A lone glycine sat in a loop at the heart of an otherwise helical site, flanked by threonines and leucines. It belonged to our target, an anti-sigma factor antagonist from Amycolatopsis, and facing it was a nanobody.

The target sequence: MAFDTEAAQPTPLAMTATEHPHDAITIEVAGDVDAATSPRLRARLRDLVESRPSAVVVDMTAVGFCDSSGLSVLVQLNRYCTESGIALSIRPSKVVRRAIELTGLLATLTMAD

The starting nanobody: QVQLQESGGGVVGPGGSLRLACAFSGRTSGILDLAWFRQTPGEERDFVAAIELERDNTSYGDFVEGRFTITRDNAKNTVNLQMNFLKPEDTADYYCAAVEEINEYGLEIYWGQGTQVTVSS

Predicted structure:
């Protein structure tokens, strides 16, 4: 049985992690981050940081939509990483950067452009 | 919920200075950042400056170019924006905003009423 891929399916949230030298991880996120998808993003990020890598880059350059639920995931990840000594940065799309800017989180989150 | 009140707006000549204040009160637990935005009629709000309350990290909009400084006064529960070397293009309504983490899945943004800054040529 093929996984159902019938036409007009909503754009799924895709997440791909790549390990790098010196215990660093990049996770590429593509699609929309909203109330329906943010729980999966949160769970994946929690799993990635349990090993306490030295650094994490959340690559959101392919994210076309991010609401307050998505920003909350980033804020929670930032808190965990700060407490755990993990260097966190966000590589935003234009949409994600504008969302972070308009919510006043530019002093809280670190951008990696 | 947090309550925000801006003050300190007014009219100055080019090159002048103003100091804006944002008094915050009410429930302040969970507030991550306090920020200043500005808006002219018919345009989107522009980010001016923010200060993160846990560590006092700051961030500024590109147009600020070192002319403005955001600071906290914990004794007065205010966040201040010192604005120097003002230009006519700095004329706008200036708004204080607070970003609150409501729960593990939600953020809210609260806005003040605004204070007008006019830089007359």
């Amino acid at each position: 049985m093929a996984f159902d891929t019938e036409a007009a399916q909503p754009t799924p949230l895709a997440m791909t992690a790549t390990e790098h030298p010196h215990d660093a991880i990049t996770i590429e996120v593509a699609g929309d981050v909203d109330a329906a998808t943010s729980p999966r993003l949160r769970a994946r990020l929690r799993d990635l940081v349990e090993s306490r890598p030295s650094a994490v880059v959340v690559d959101m350059t392919a994210v076309g939509f991010c609401d307050s639920s998505g920003l909350s995931v980033l804020v929670q990840l930032n808190r965990y990483c700060t407490e755990s000594g993990i260097a966190l940065s966000i590589r935003p799309s234009k949409v994600v950067r504008r969302a972070i800017e308009l919510t006043g989180l530019l002093a809280t989150l670190t951008m990696a452009d | 919920q947090v309550q925000l009140q801006e003050s300190g707006g007014g009219v100055v000549g080019p090159g002048g200075s103003l100091r804006l204040a944002c008094a915050f009160s009410g429930r302040t637990s969970g507030i991550l950042d306090l920020a200043w935005f500005r808006q002219t009629p018919g345009e989107e709000r522009d980010f001016v400056a923010a200060i993160e309350l846990e560590r006092d990290n700051t961030s500024y909009g590109d147009f600020v170019e070192g002319r403005f400084t955001i600071t906290r006064d914990n004794a007065k529960n205010t966040v201040n924006l010192q604005m120097n070397f003002l230009k006519p293009e700095d004329t706008a309504d200036y708004y204080c905003a607070a970003v609150e983490e409501i729960n593990e899945y939600g953020l809210e943004i609260y806005w003040g009423q605004g204070t007008q800054v006019t830089v007359s040529s």

All structures and binding effects here were predicted from computer models, not measured. Numbering runs sequentially along each chain rather than following an antibody scheme. All three nanobody loops, CDR1 to CDR3, met the target, as did part of the framework. Every edit was made to the running best, initially the starting nanobody.

## Design 1: L32→P

In CDR1, L32 rested against target V75. Introduced into this binder, L32→P was a large setback for predicted binding. No reliable pose emerged, but proline probably sacrificed a hydrophobic contact and constrained the loop.

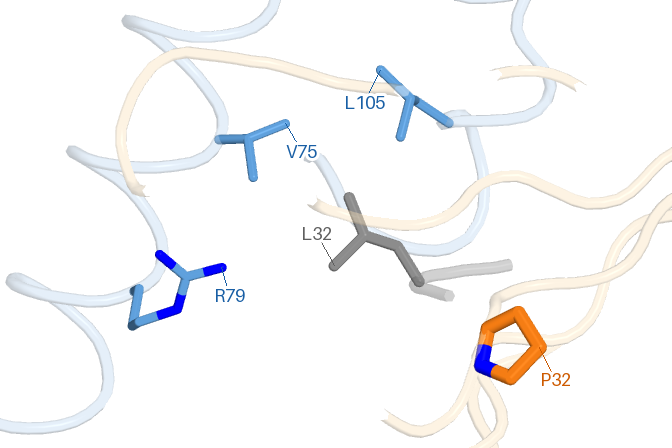
L32→P overlaid on the earlier pose, with the old side chain gray, the new one orange, and target V75, R79 and L105 blue. Only one of the repeated predictions is pictured each time, with dashes for its possible hydrogen bonds; a bond that most other predictions lack is treated as absent in the text.

## Design 2: R55→P

R55, in CDR2, lay against target T82. With R55→P made, the binder was expected to bind worse. Its placement became uncertain, perhaps because proline restricted the backbone and lacked arginine's reach and charge.

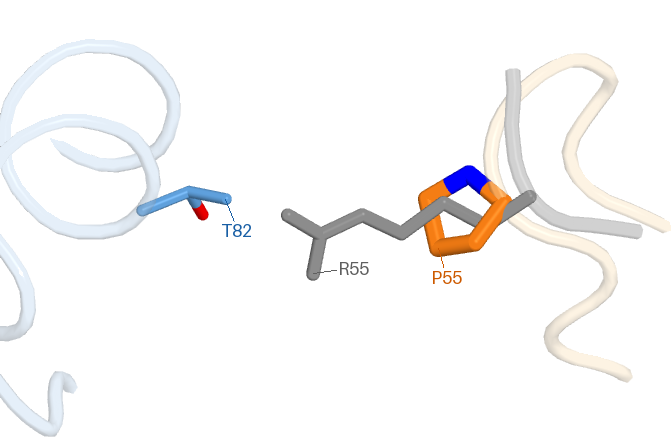
R55→P beside target T82.

## Design 3: L107→W

CDR3's L107 nestled against target L71 and S72. Grafting L107→W onto the running best greatly loosened its modelled grip. No trustworthy pose remained; tryptophan may have been too bulky for the space beside this helix.

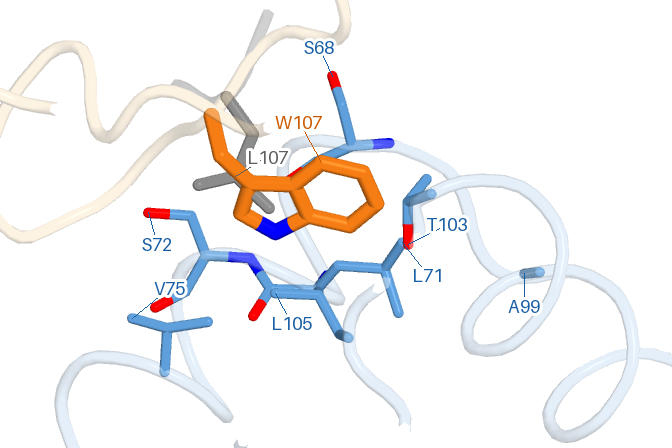
L107→W overlaid on the earlier pose, near target L71, S72 and V75.

## Design 4: D33→N + I109→L

D33 in CDR1 touched the target's loop glycine, G104, and hydrogen-bonded to target T108, while CDR3's I109 met target T103. With D33→N + I109→L introduced, the predicted verdict was a large improvement, and both edits were carried forward.

Binder N33 now hydrogen-bonded to the glycine's backbone, while L109 only grazed target L102 and T103. Unlike charged aspartate, asparagine can donate a hydrogen bond to a backbone carbonyl. That may have helped, though neither edit was tested alone.

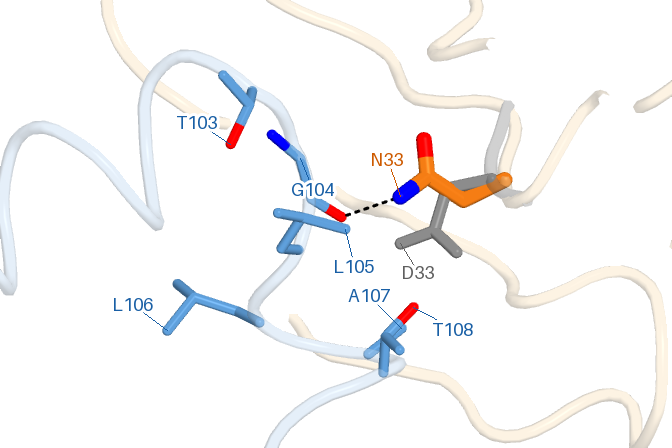
D33→N near target T103, G104 and T108.

## Design 5: R55→E

Back in CDR2, R55 now only brushed target T82. Introduced here, R55→E was a major setback for computed binding. Glutamate brushed the same residue, so the contacts did not explain the loss.

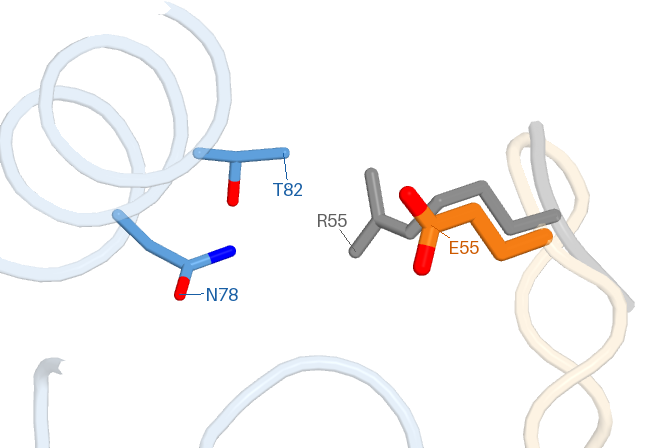
R55→E near target N78 and T82.

## Design 6: E104→P

CDR3's E104 made backbone hydrogen bonds with target S72 and Q76. Once E104→P was made, the binder was predicted to bind better, and this became the running best. Proline merely skimmed target Q76, but binder G106 gained a backbone hydrogen bond to target S72. The rigid ring may have favored a loop shape that offered this bond.

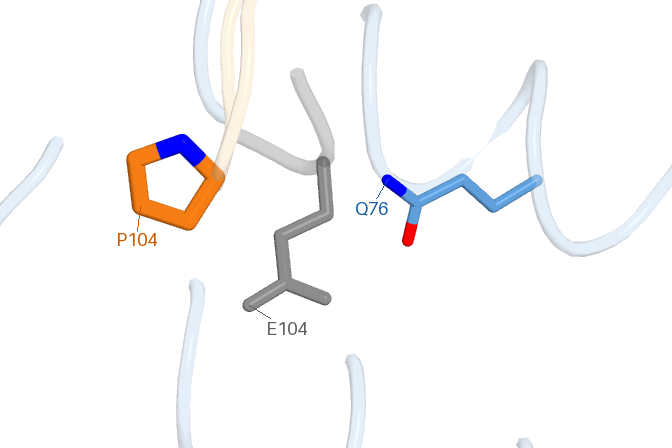
E104→P beside target Q76.

## Design 7: E101→M + L107→Y

In CDR3, E101 formed a salt bridge with target R79, and L107 contacted target L71, S72 and V75. Grafting on E101→M + L107→Y sharply weakened the predicted grip. The model found no dependable pose. Losing the charge, adding a bulky ring, or both could have been responsible.

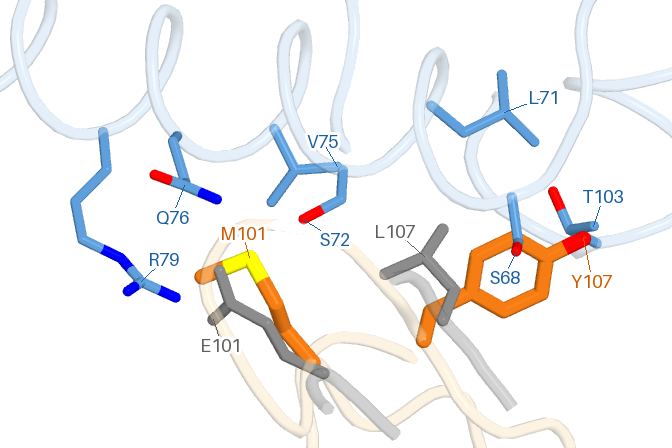
E101→M + L107→Y near target L71, S72, V75 and R79.

## Design 8: N33→T

By now, CDR1's N33 hydrogen-bonded to the backbone of both target T103 and G104. For N33→T, the computed verdict was severe impairment. The pose was unresolved, but threonine's short, branched side chain plausibly could not reproduce the amide's bonds.

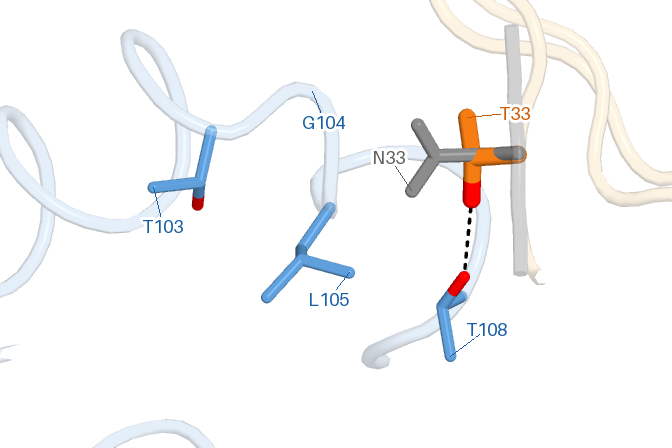
N33→T near target T103, G104 and T108.

## Design 9: E52→L + L107→F

CDR2's E52 lay against target A107 and T108, and CDR3's L107 against target L71, S72 and V75. Introduced together, E52→L + L107→F dealt predicted binding a large setback.

Both positions kept their partners, and phenylalanine also reached target L105. However, binder L32 lost target V75, and binder N33 lost its bond to target T103. The ring may have displaced CDR1, although the pair's effects could not be separated.

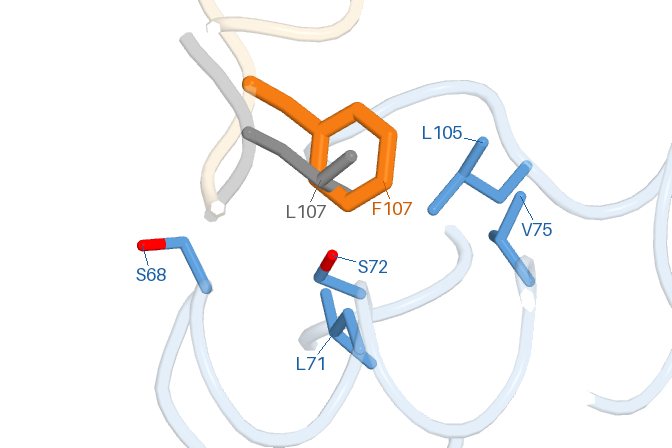
L107→F among target L71, S72, V75 and L105.

## Design 10: S59→D + Y105→T

S59 in CDR2 touched target L106 and A107; Y105 in CDR3 leaned on target R42 and Q76. With S59→D + Y105→T made, the binder was expected to bind far worse. Aspartate kept serine's neighbors, while threonine made only glancing contacts. A charge beside nonpolar residues, the missing ring, or both may have been costly.

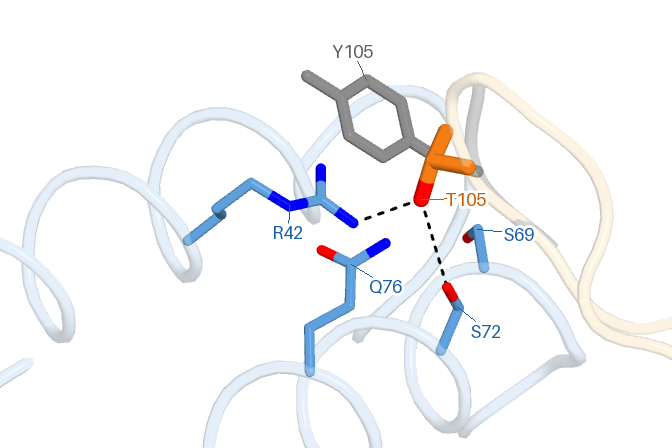
Y105→T near target R42, S69, S72 and Q76.

## Design 11: E52→D

CDR2's E52 still rested on target A107 and T108. Grafting E52→D onto the running best improved its modelled grip, and the edit was kept. Aspartate stayed against the alanine and hydrogen-bonded to the threonine. Being one carbon shorter probably placed the same charge where it could accept that bond.

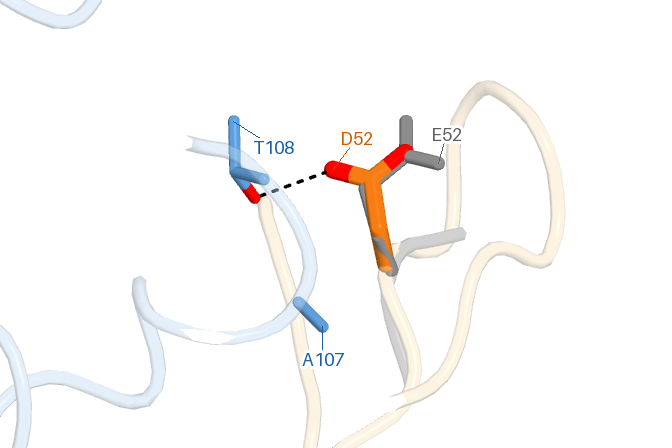
E52→D beside target A107 and T108.

## Design 12: I51→L

Next door in CDR2, I51 grazed target A107. With I51→L introduced, the predicted verdict was essentially no change, and isoleucine stayed. Leucine made the same faint contact, suggesting that branching mattered little here.

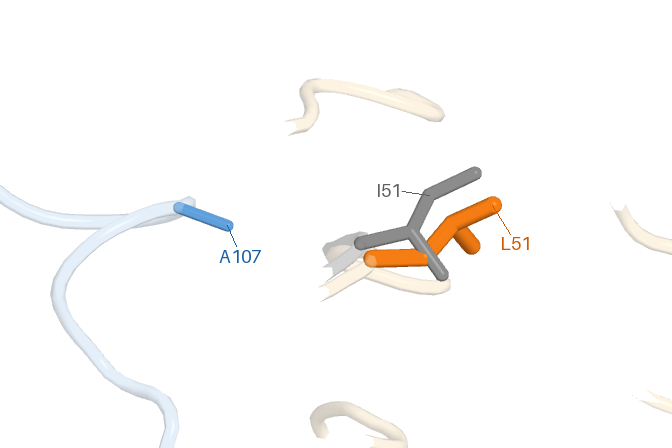
I51→L near target A107.

## Design 13: E101→S + P104→Q

In CDR3, E101 paired with target R79, and P104 skimmed target Q76. Introduced into this binder, E101→S + P104→Q was a large setback for modelled binding. Serine found no lasting partner. Glutamine made a backbone hydrogen bond to target S72, while binder G106 lost its own. Either the missing salt bridge or the freer loop could have contributed.

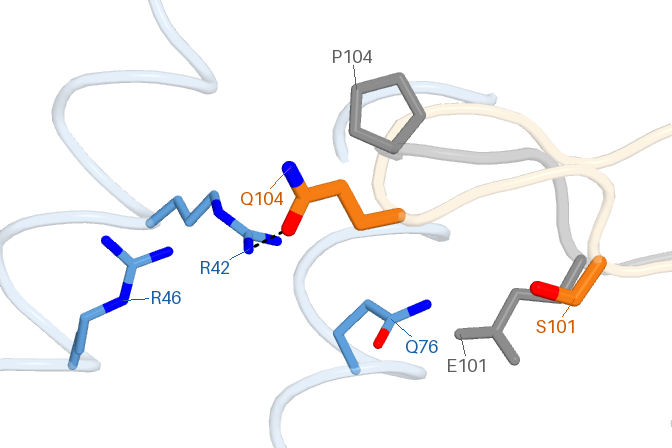
E101→S + P104→Q near target R42, R46 and Q76, with the old binder overlaid on the new pose.

## Design 14: N57→R

CDR2's N57 only just reached target A107. With N57→R made, the binder was predicted to bind about equally well, so the running best stood. Arginine settled against that alanine and hydrogen-bonded to target T110 and the backbone of target T108. The cost of ordering a long, water-loving side chain may have offset those gains.

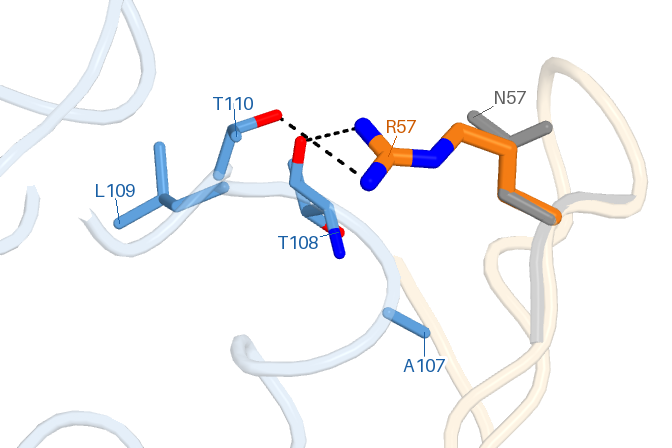
N57→R near target A107, T108 and T110.

## Design 15: N57→R + V99→L

Binder N57 again brushed target A107, while CDR3's V99 contacted target T103. Grafting on N57→R + V99→L left the computed grip about unchanged, and neither edit was kept. Arginine bonded to the backbone of target A107 and T108, and leucine added target L105. Backbone bonding also shifted from binder G106 to P104, so contacts may simply have been traded.

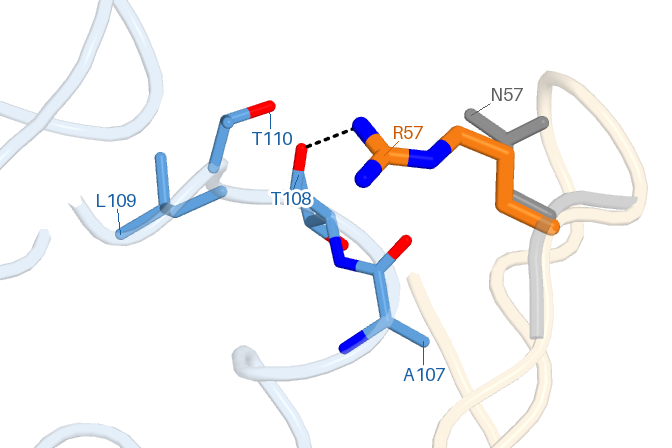
N57→R beside target A107 and T108.

## Design 16: Y105→D

CDR3's Y105 lay against target R42 and Q76. For Y105→D, the predicted verdict was no appreciable change, and tyrosine remained. Aspartate formed a salt bridge with the arginine and a hydrogen bond with the glutamine, apparently compensating for the lost ring.

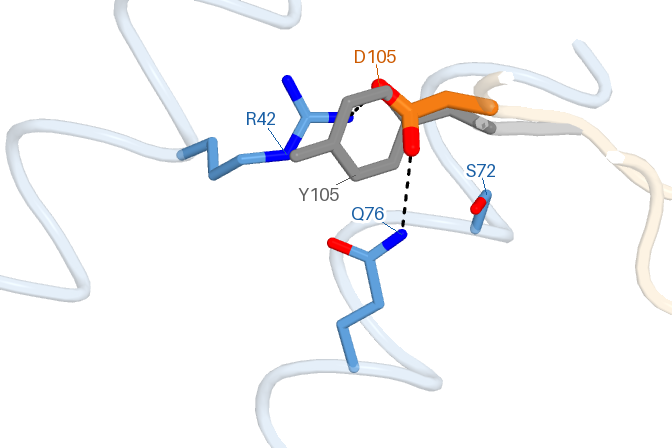
Y105→D near target R42, S72 and Q76.

## Design 17: E101→L

CDR3's E101 still held its salt bridge to target R79. Introduced alone, E101→L was a setback for predicted binding. Leucine touched target S72 and V75 instead, and binder Y105 lost target Q76. The new packing seemed a poor substitute for the charge pair.

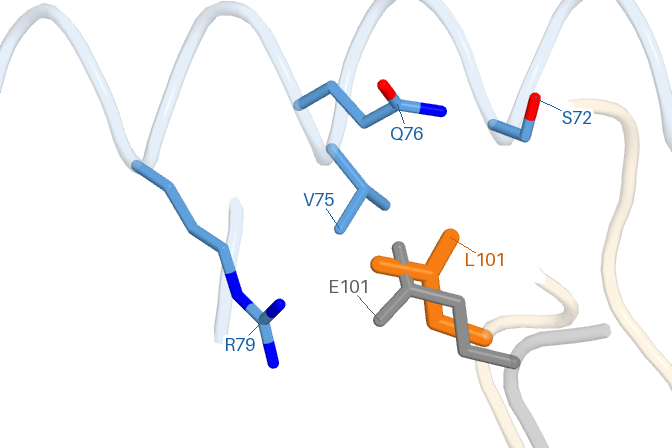
E101→L among target S72, V75, Q76 and R79.

## Design 18: D56→G + N57→R

In CDR2, D56 had no consistent partner, and N57 grazed target A107. With D56→G + N57→R made, the binder was expected to bind about as well, and the pair was not retained. Arginine repeated its contacts from design 14 while glycine stayed unengaged, suggesting a tolerant edge of the interface.

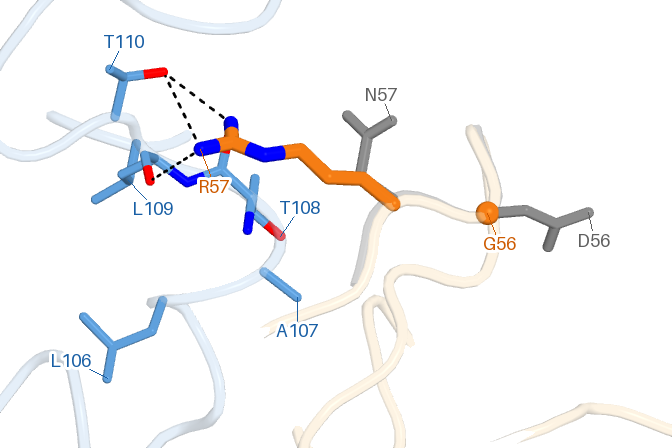
D56→G + N57→R near target A107, T108 and T110.

## Design 19: E108→Q

CDR3's E108 made no persistent contact with the target. Grafting E108→Q onto the running best left its predicted grip much the same, and glutamate stayed. Glutamine also found no partner, so this charge probably mattered little, although binder Y105 lost contact with target Q76.

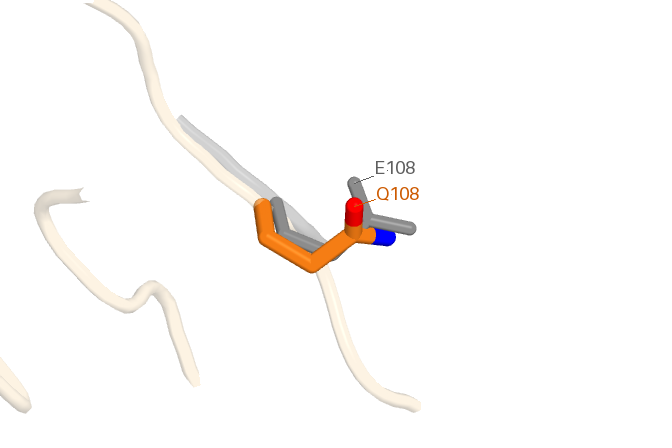
E108→Q, with no target residue close enough to be drawn.

## What this target wanted

The overall best was design 11, carrying D33→N + E52→D + E104→P + I109→L. It was predicted to bind far better than the start, with a confidently modelled interface.

Its sequence: QVQLQESGGGVVGPGGSLRLACAFSGRTSGILNLAWFRQTPGEERDFVAAIDLERDNTSYGDFVEGRFTITRDNAKNTVNLQMNFLKPEDTADYYCAAVEEINPYGLELYWGQGTQVTVSS

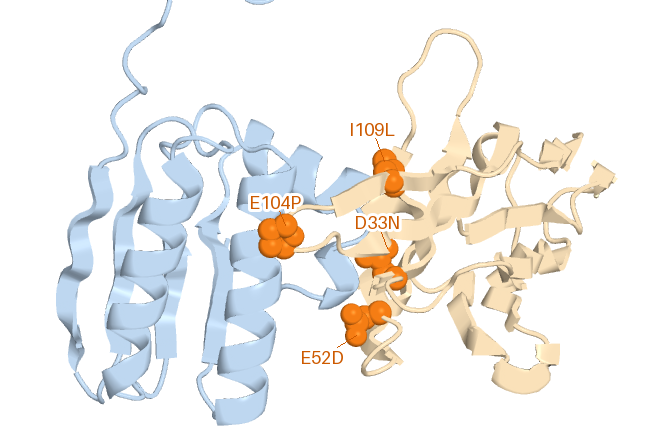
The final complex, with the target pale blue, the binder pale orange, and side chains that differ from the start as orange spheres.

Around the target's glycine, the predictions favored compact, well-placed polar groups. Binder N33, which arrived together with L109, offered an amide to the backbone of target T103 and G104, and binder D52 offered a short acid to target T108.

Along the helix bearing target L71 and V75, they favored leucines at binder positions 32 and 107, and glutamate at binder 101 opposite target R79. Proline suited binder 104, with nearby G106 bonding to target S72. Binder 105 accepted tyrosine or aspartate opposite target R42, while arginine fared best at binder 55.

The framework contacts were never edited. Binder F37 and F47 covered target E101, L102 and L106, and binder E44 and R45 held target R98.

The predictions argued against proline at binder 32 or 55, glutamate at 55, threonine at 33, and giving up the acid at 101. Every design with an aromatic ring at binder 107 also fared far worse, though only tryptophan was tested alone. Extra bonds from arginine at binder 57 brought no clear gain: the predictions seemed to favor close fit over additional contacts.